Engineer: Which surface of the target, a putative two-component response regulator from Yersinia, does this 93-residue minibinder cover?

Target: MNKSISALIIDQHPLIRHVVRGLIECKGGKVYETGEELESIKMASIYKPSIIVIDFVGYKNVQLNLIQKLMLMSPESKVLIYTSLTSIYYLKMCLGIGVRGYVYKKDDVINLDGAIDAVMSGYCCFPQLDLPVNA

Starting binder: MSEEKREELEAVVREFARESTPEEREAGLRIVAGLVRRERARRLGIPPSEVTPEQFDFEKLSGDAAILARIVVRAFRAEGFDVRPSDLRAAAQ

Co-folded model of the target and the binder:
């Protein structure tokens, strides 16, 4: 396993942080975690993690500002969204600001496990978008 | 899994139970059930989709995901939620 990967997990729910930590540690990754918005920004700036796994839902502000601020503080960090929010509008907005993945909490946890692998390998991982009607 | 880690994990799950909405608790059950299914599939050498409810008896399995599942049921009940092992098995469907 590769030991050079570091992760920052941002989620208000300790159980979710525990699950994601386990997935990353099984891959040999070092993990930092927080449930607090201001702490997350400070940790991103200090630790410069290779991947950030974040649920932006549950922080009471304009949530894409947090993602953009994290990317500003740590431009080398790849951002992977792990959220209960299935809105295609948020998916498209996250794509537009340059996140590397978007995974639904309602899906089997294997999807998150695979998305972490893909993002850490330099790829992107997103839900399939609908095809045009005229296709 | 050490006894110290099990105690820490139970505390984490109790906090989750206290802070989550019913929808978030259901998602948590589904996530844990998925971990057990994945672990069971690996041990049986089959795809996770082929794991049957009868093979999904986390109360008797020894893996880390099964241990977490038992802790989740215990911790949810300790916080006053009427959760049974069958609810976790149903969440895996």
């Amino acid at each position: 396993m590769n030991k050079s990967i570091s992760a920052l997990i941002i989620d208000q729910h300790p159980l979710i942080r525990h699950v994601v930590r386990g997935l990353i540690e099984c891959k040999g990754g070092k993990v930092y975690e927080t449930g607090e918005e201001l702490e997350s920004i400070k940790m991103a700036s200090i630790y410069k993690p290779s991947i950030i796994v974040i649920d932006f839902v549950g922080y009471k502000n304009v949530q894409l500002n947090l993602i953009q601020k994290l990317m500003l503080m740590s431009p080398e960090s790849k951002v992977l969204i792990y959220t209960s929010l299935t809105s295609i509008y948020y998916l498209k907005m996250c794509l537009g600001i340059g996140v590397r993945g978007y995974v639904y909490k309602k899906d089997d946890v294997i999807n998150l496990d695979g998305a972490i692998d893909a993002v850490m390998s330099g790829y992107c991982c997103f839900p399939q978008l609908d095809l045009p009607v005229n296709a | 899994m050490s006894e110290e880690k099990r105690e820490e994990l139970e505390a984490v799950v109790r906090e989750f139970a206290r802070e989550s909405t019913p929808e978030e608790r259901e998602a948590g059950l589904r996530i844990v059930a998925g971990l057990v299914r994945r672990e069971r599939a690996r041990r049986l050498g089959i795809p996770p989709s082929e794991v049957t409810p009868e093979q999904f008896d986390f109360e008797k399995l020894s893996g880390d995901a099964a241990i977490l599942a038992r802790i989740v049921v215990r911790a949810f009940r300790a916080e006053g939620f009427d959760v049974r092992p069958s609810d976790l098995r149903a969440a895996a469907q």

Analyst: It covers a largely helical patch, where the target's nonpolar Pro14, Leu15, Val19 and Val109 are bordered by His13, His18 and Asp113. The binder's first two helices lie against it. All structures and binding effects here are computed rather than measured, with designs judged by a model's score for the interface.

Engineer: What does isoleucine 31 to leucine do? In the binder's helix 2, Ile31 rests on target Val19.

Analyst: The score is essentially unchanged. Leu31 touches target Val19 and Val109, so a similarly sized hydrophobic side chain seems acceptable. The starting design remains the parent, the best so far and the base for further mutations.

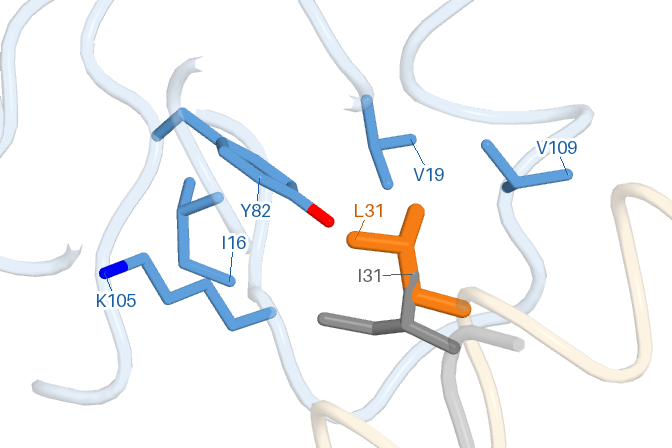
Isoleucine 31 to leucine, old side chain gray and new orange, with target residues including Val19 and Val109 in blue. The close-ups each come from a single predicted structure, whose polar contacts are dashed; only those that persist from model to model count as bonds in the text.

Engineer: And glutamate 15 to asparagine, in helix 1? Glu15 only grazes target Pro14.

Analyst: That is predicted to diminish binding sharply, and no reliable bound arrangement emerges. So slight a contact hardly explains it, though asparagine's poor fit in helices may contribute.

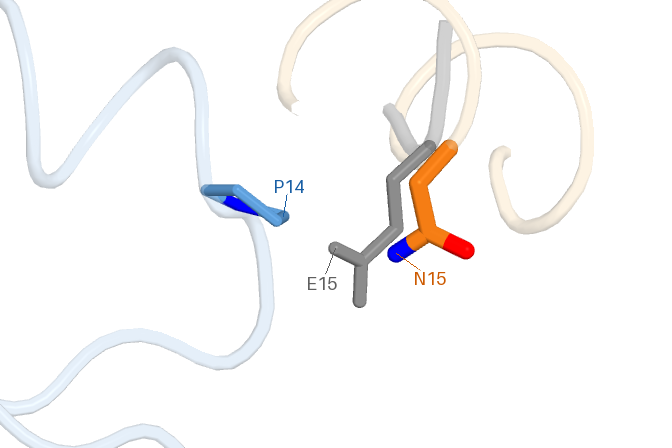
Glutamate 15 to asparagine, overlaid on the parent's pose beside target Pro14.

Engineer: What about phenylalanine 16 to tyrosine? That helix 1 ring lies against target His13 and Leu15.

Analyst: This design is superior by the score and becomes the parent. Tyr16 keeps both contacts, although binder Glu24 no longer packs against His13. A ring with a hydroxyl plausibly suits this boundary between nonpolar and polar surface.

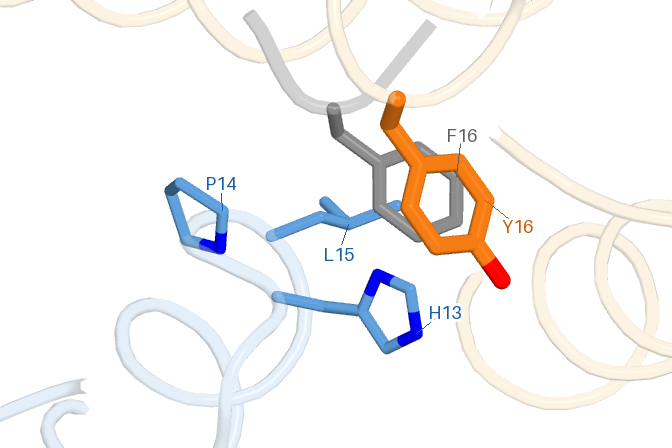
Phenylalanine 16 to tyrosine, with target His13, Pro14 and Leu15.

Engineer: Arg37 in helix 2 forms a salt bridge with target Asp108. How does arginine 37 to histidine fare?

Analyst: It is expected to hurt badly, and the binder's placement becomes uncertain. Histidine is shorter and mostly uncharged, so it probably cannot maintain the bridge.

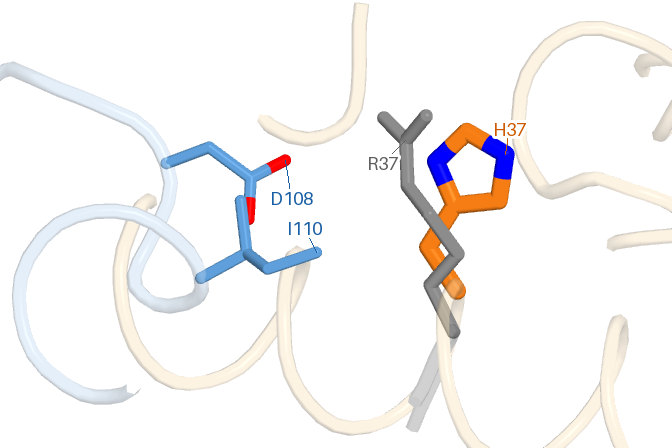
Arginine 37 to histidine, near target Asp108 and Ile110.

Engineer: And leucine 29 to valine, at a helix 2 position with no lasting target contact?

Analyst: That is predicted to boost binding, so Val29 joins Tyr16 in the parent. Valine makes no consistent contact either, and the interface offers no explanation.

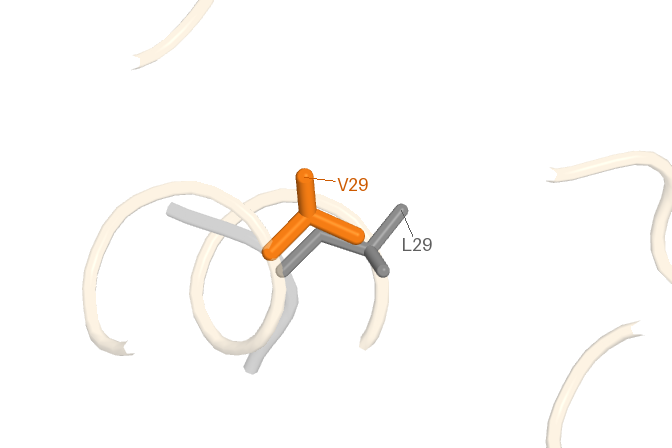
Leucine 29 to valine, with no target residue close enough to show.

Engineer: Leu35 in helix 2 sits on target Val19 and Val109. What happens with leucine 35 to tryptophan?

Analyst: The design is far inferior by the score and lacks a dependable pose. The bulky indole may not fit where leucine meets the two valines.

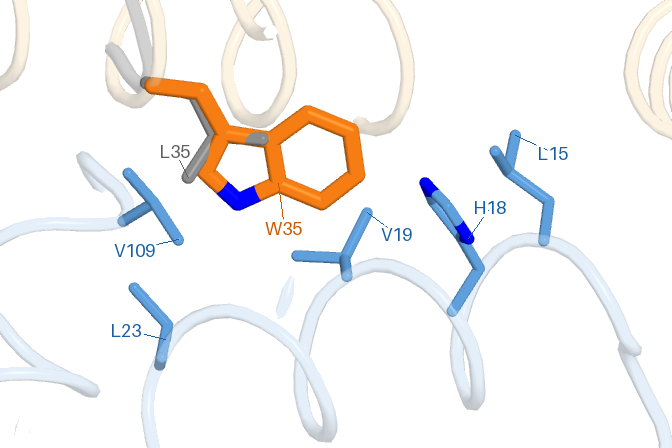
Leucine 35 to tryptophan, overlaid on the parent's pose near target Val19, Leu23 and Val109.

Engineer: Suppose glutamate 15 to asparagine comes with isoleucine 31 to valine. In this parent, Glu15 brushes target Pro14, and Ile31 touches target Val19 and Val109.

Analyst: Together they are expected to hurt greatly. The binder shifts, Asn15 has no stable contact, and Val31 reaches only Val19. Binder Tyr16 also loses target Ile16, and binder Arg38 loses target Leu23. Since Asn15 is damaging alone in an earlier parent, valine's share is unclear.

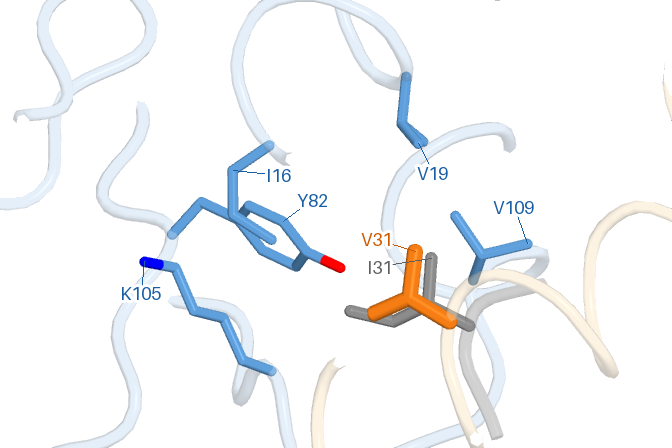
Isoleucine 31 to valine, with target Ile16, Val19 and Val109.

Engineer: What of glutamate 24 to methionine? In helix 2, Glu24 now lightly touches target His13 and Ser84.

Analyst: Predicted binding diminishes steeply. Met24 lies against His13, while binder Arg38 loses target Leu23. This polar edge may prefer a carboxylate, though the contacts explain little of so large a drop.

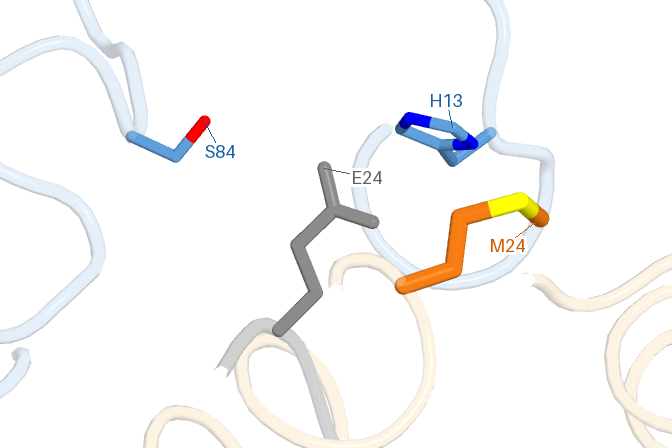
Glutamate 24 to methionine, beside target His13 and Ser84.

Engineer: How about isoleucine 31 to alanine with arginine 43 to leucine, both in helix 2? Ile31 covers target Val19 and Val109, while Arg43 has no regular target partner.

Analyst: By the score, the pair is much inferior, and the binder cannot be placed with confidence. Alanine likely leaves a gap over the valines, but neither mutation is tested alone.

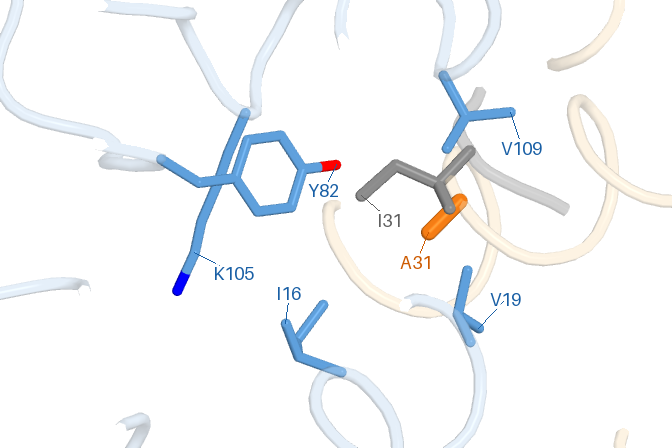
Isoleucine 31 to alanine, facing target Ile16, Val19 and Val109.

Engineer: In helix 3, Leu68 leans on target Leu15. What does leucine 68 to threonine do?

Analyst: It is predicted to diminish binding severely, with no well-defined complex. Smaller and more polar, threonine probably covers the target's leucine poorly and may also unsettle the helix.

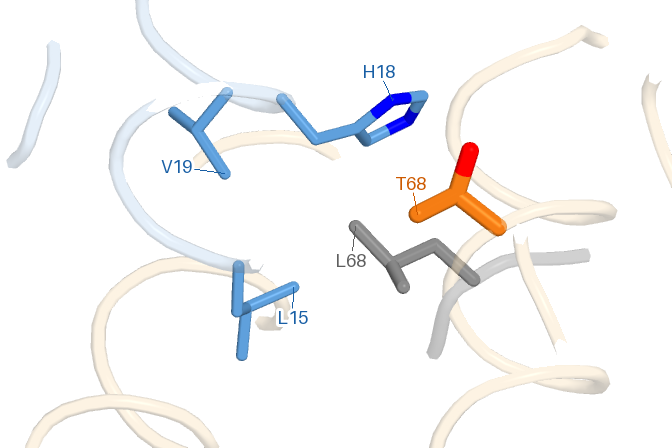
Leucine 68 to threonine, with target Leu15, His18 and Val19.

Engineer: And tyrosine 16 to glutamate? The ring currently contacts target His13, Leu15 and Ile16.

Analyst: This is expected to hurt a great deal. Glu16 touches His13 and hydrogen-bonds to it and to the Leu15 backbone, but loses Ile16. Target Leu15 trades binder Val12 for Val72, and binder Leu68 gains target His18. The hydrogen bonds apparently cannot repay losing the ring and putting a charge beside nonpolar surface.

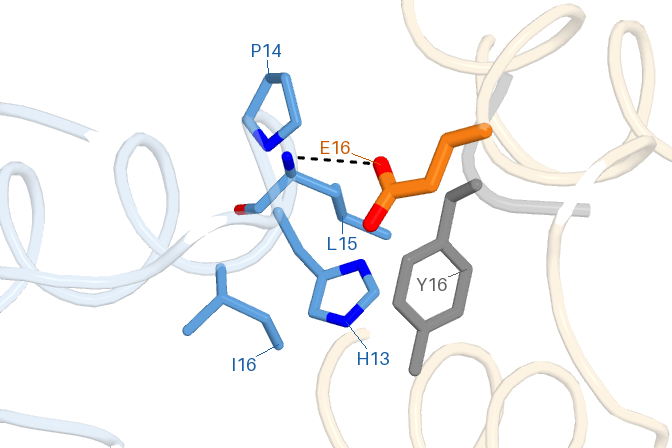
Tyrosine 16 to glutamate, among target His13, Pro14, Leu15 and Ile16.

Engineer: Consider leucine 35 to phenylalanine plus proline 48 to arginine. Leu35 meets the two target valines, and Pro48, in a loop, touches target Ile110.

Analyst: That design is far inferior by the score. Phe35 contacts target Val19, Gly22 and Leu23 but not Val109, while Arg48 keeps Ile110 and forms a salt bridge with target Asp108. Other contacts appear, but binder Val12, Tyr16 and Ile31 lose target Leu15, Ile16 and Val109, respectively. The ring may disturb the central packing, although either mutation could be responsible.

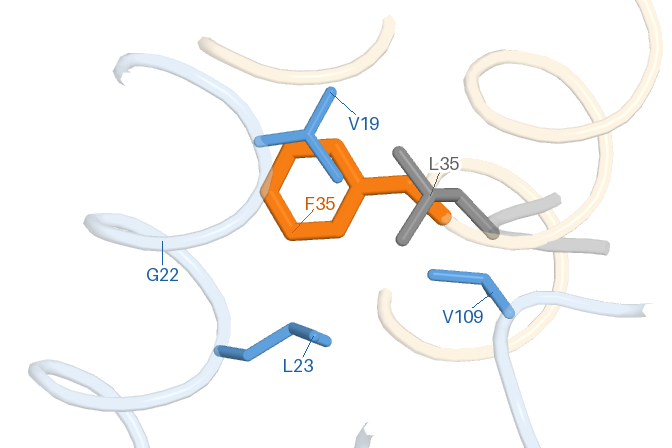
Leucine 35 to phenylalanine, with target Val19, Gly22, Leu23 and Val109.

Engineer: Arg30 in helix 2 just skims target Lys106. What follows from arginine 30 to glutamate?

Analyst: Binding is predicted to diminish markedly, and the pose is unresolved. One might expect glutamate to attract the lysine, so this contact does not explain the result.

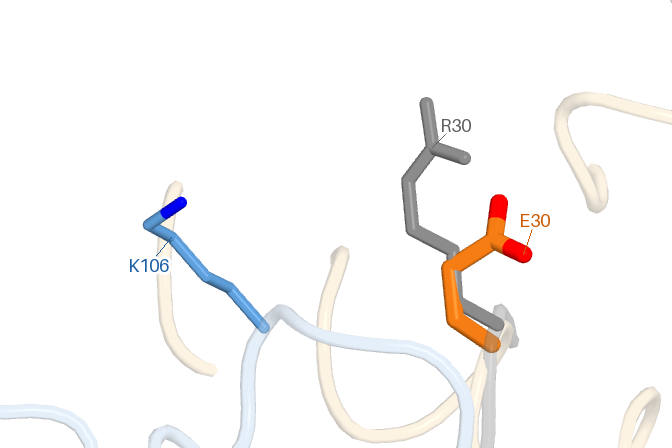
Arginine 30 to glutamate, near target Lys106.

Engineer: What about valine 12 to leucine with glutamate 15 to tyrosine, in helix 1? Val12 rests on target Pro14 and Leu15, and Glu15 scarcely reaches Pro14.

Analyst: The pair is expected to help, and both enter the parent. Leu12 and Tyr15 each pack against Pro14. Position 12 gives up target Leu15, which binder Val13 now touches, and binder Ala27 gains target Lys105. Fuller cover of the proline's nonpolar ring may be the reason, but neither mutation can take sole credit.

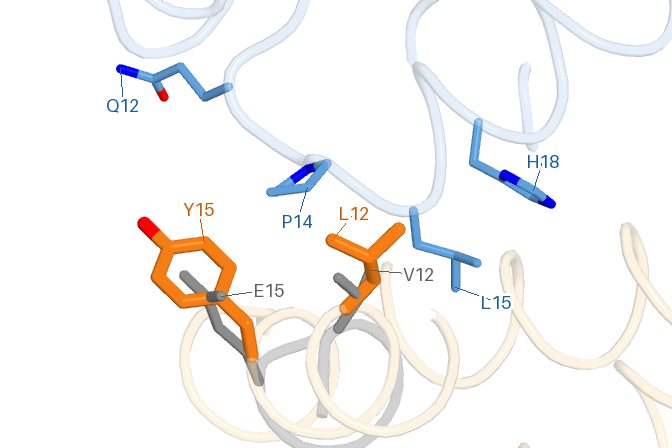
Valine 12 to leucine and glutamate 15 to tyrosine, with target Gln12, Pro14, Leu15 and His18.

Engineer: With Leu35 still on target Val19 and Val109, how does leucine 35 to isoleucine compare?

Analyst: It is greatly inferior by the score, without a trustworthy pose. Isoleucine matches leucine's size but branches nearer the backbone, which suggests that shape matters here.

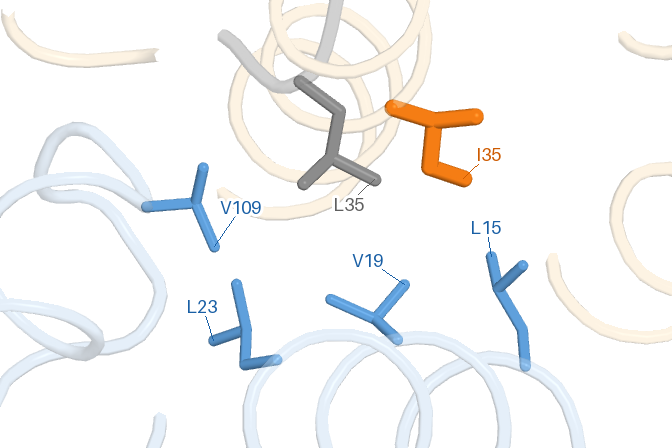
Leucine 35 to isoleucine, near target Leu15, Val19, Leu23 and Val109.

Engineer: And leucine 35 to valine, against those same target valines?

Analyst: That too is expected to hurt heavily, again leaving the placement uncertain. Valine is shorter and branches like isoleucine. With the larger rings also faring poorly, the site seems to need leucine's particular reach and shape.

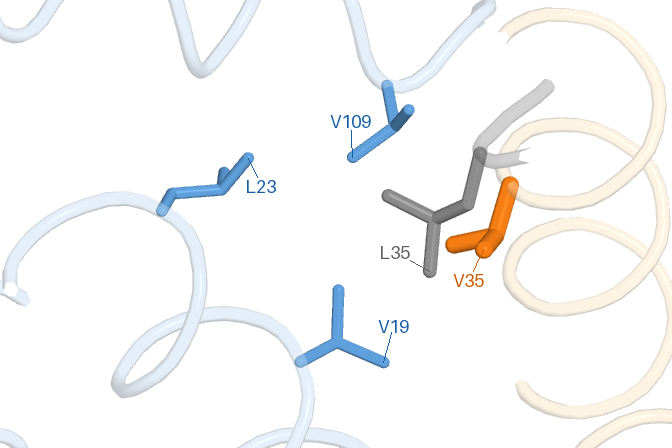
Leucine 35 to valine, beside target Val19, Leu23 and Val109.

Engineer: Which design is best overall?

Analyst: The one combining valine 12 to leucine, glutamate 15 to tyrosine, phenylalanine 16 to tyrosine and leucine 29 to valine. It is far superior to the start by the score, with a confidently predicted interface.

Its sequence is: MSEEKREELEALVRYYARESTPEEREAGVRIVAGLVRRERARRLGIPPSEVTPEQFDFEKLSGDAAILARIVVRAFRAEGFDVRPSDLRAAAQ

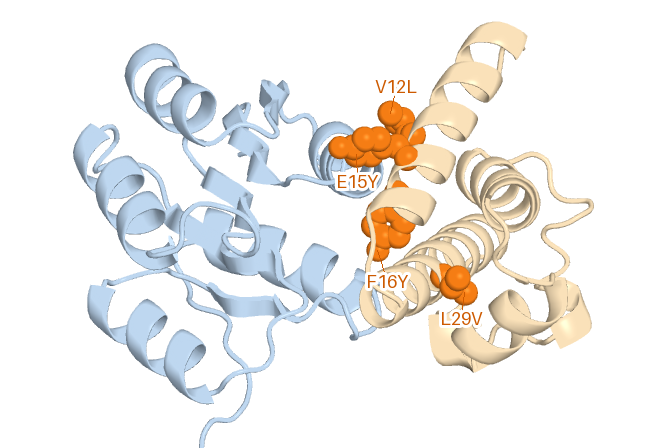
The final complex, target pale blue and binder pale orange, with side chains that differ from the start as orange spheres.

Engineer: So what does this target want from a binder?

Analyst: The predictions favor closely fitted nonpolar packing with charged partners at the rim. Over target Val19 and Val109, that means leucine at binder position 35 and isoleucine or leucine at 31. Around target Pro14 and Leu15, they favor an aromatic ring at binder position 16, preferably tyrosine, along with the Leu12 and Tyr15 pair and Leu68. Binder Arg37 and Arg38 suit target Asp108 and Asp113, although Arg38 is never varied and only its bridge appears in the final interface. Binder Glu24, Val29 and Arg30 are also preferred, for less evident reasons.

The predictions argue against a bulky ring or branching near the backbone at binder position 35, asparagine at 15, glutamate at 16 and threonine at 68. They also caution against trading fitted nonpolar contacts for extra hydrogen bonds or salt bridges.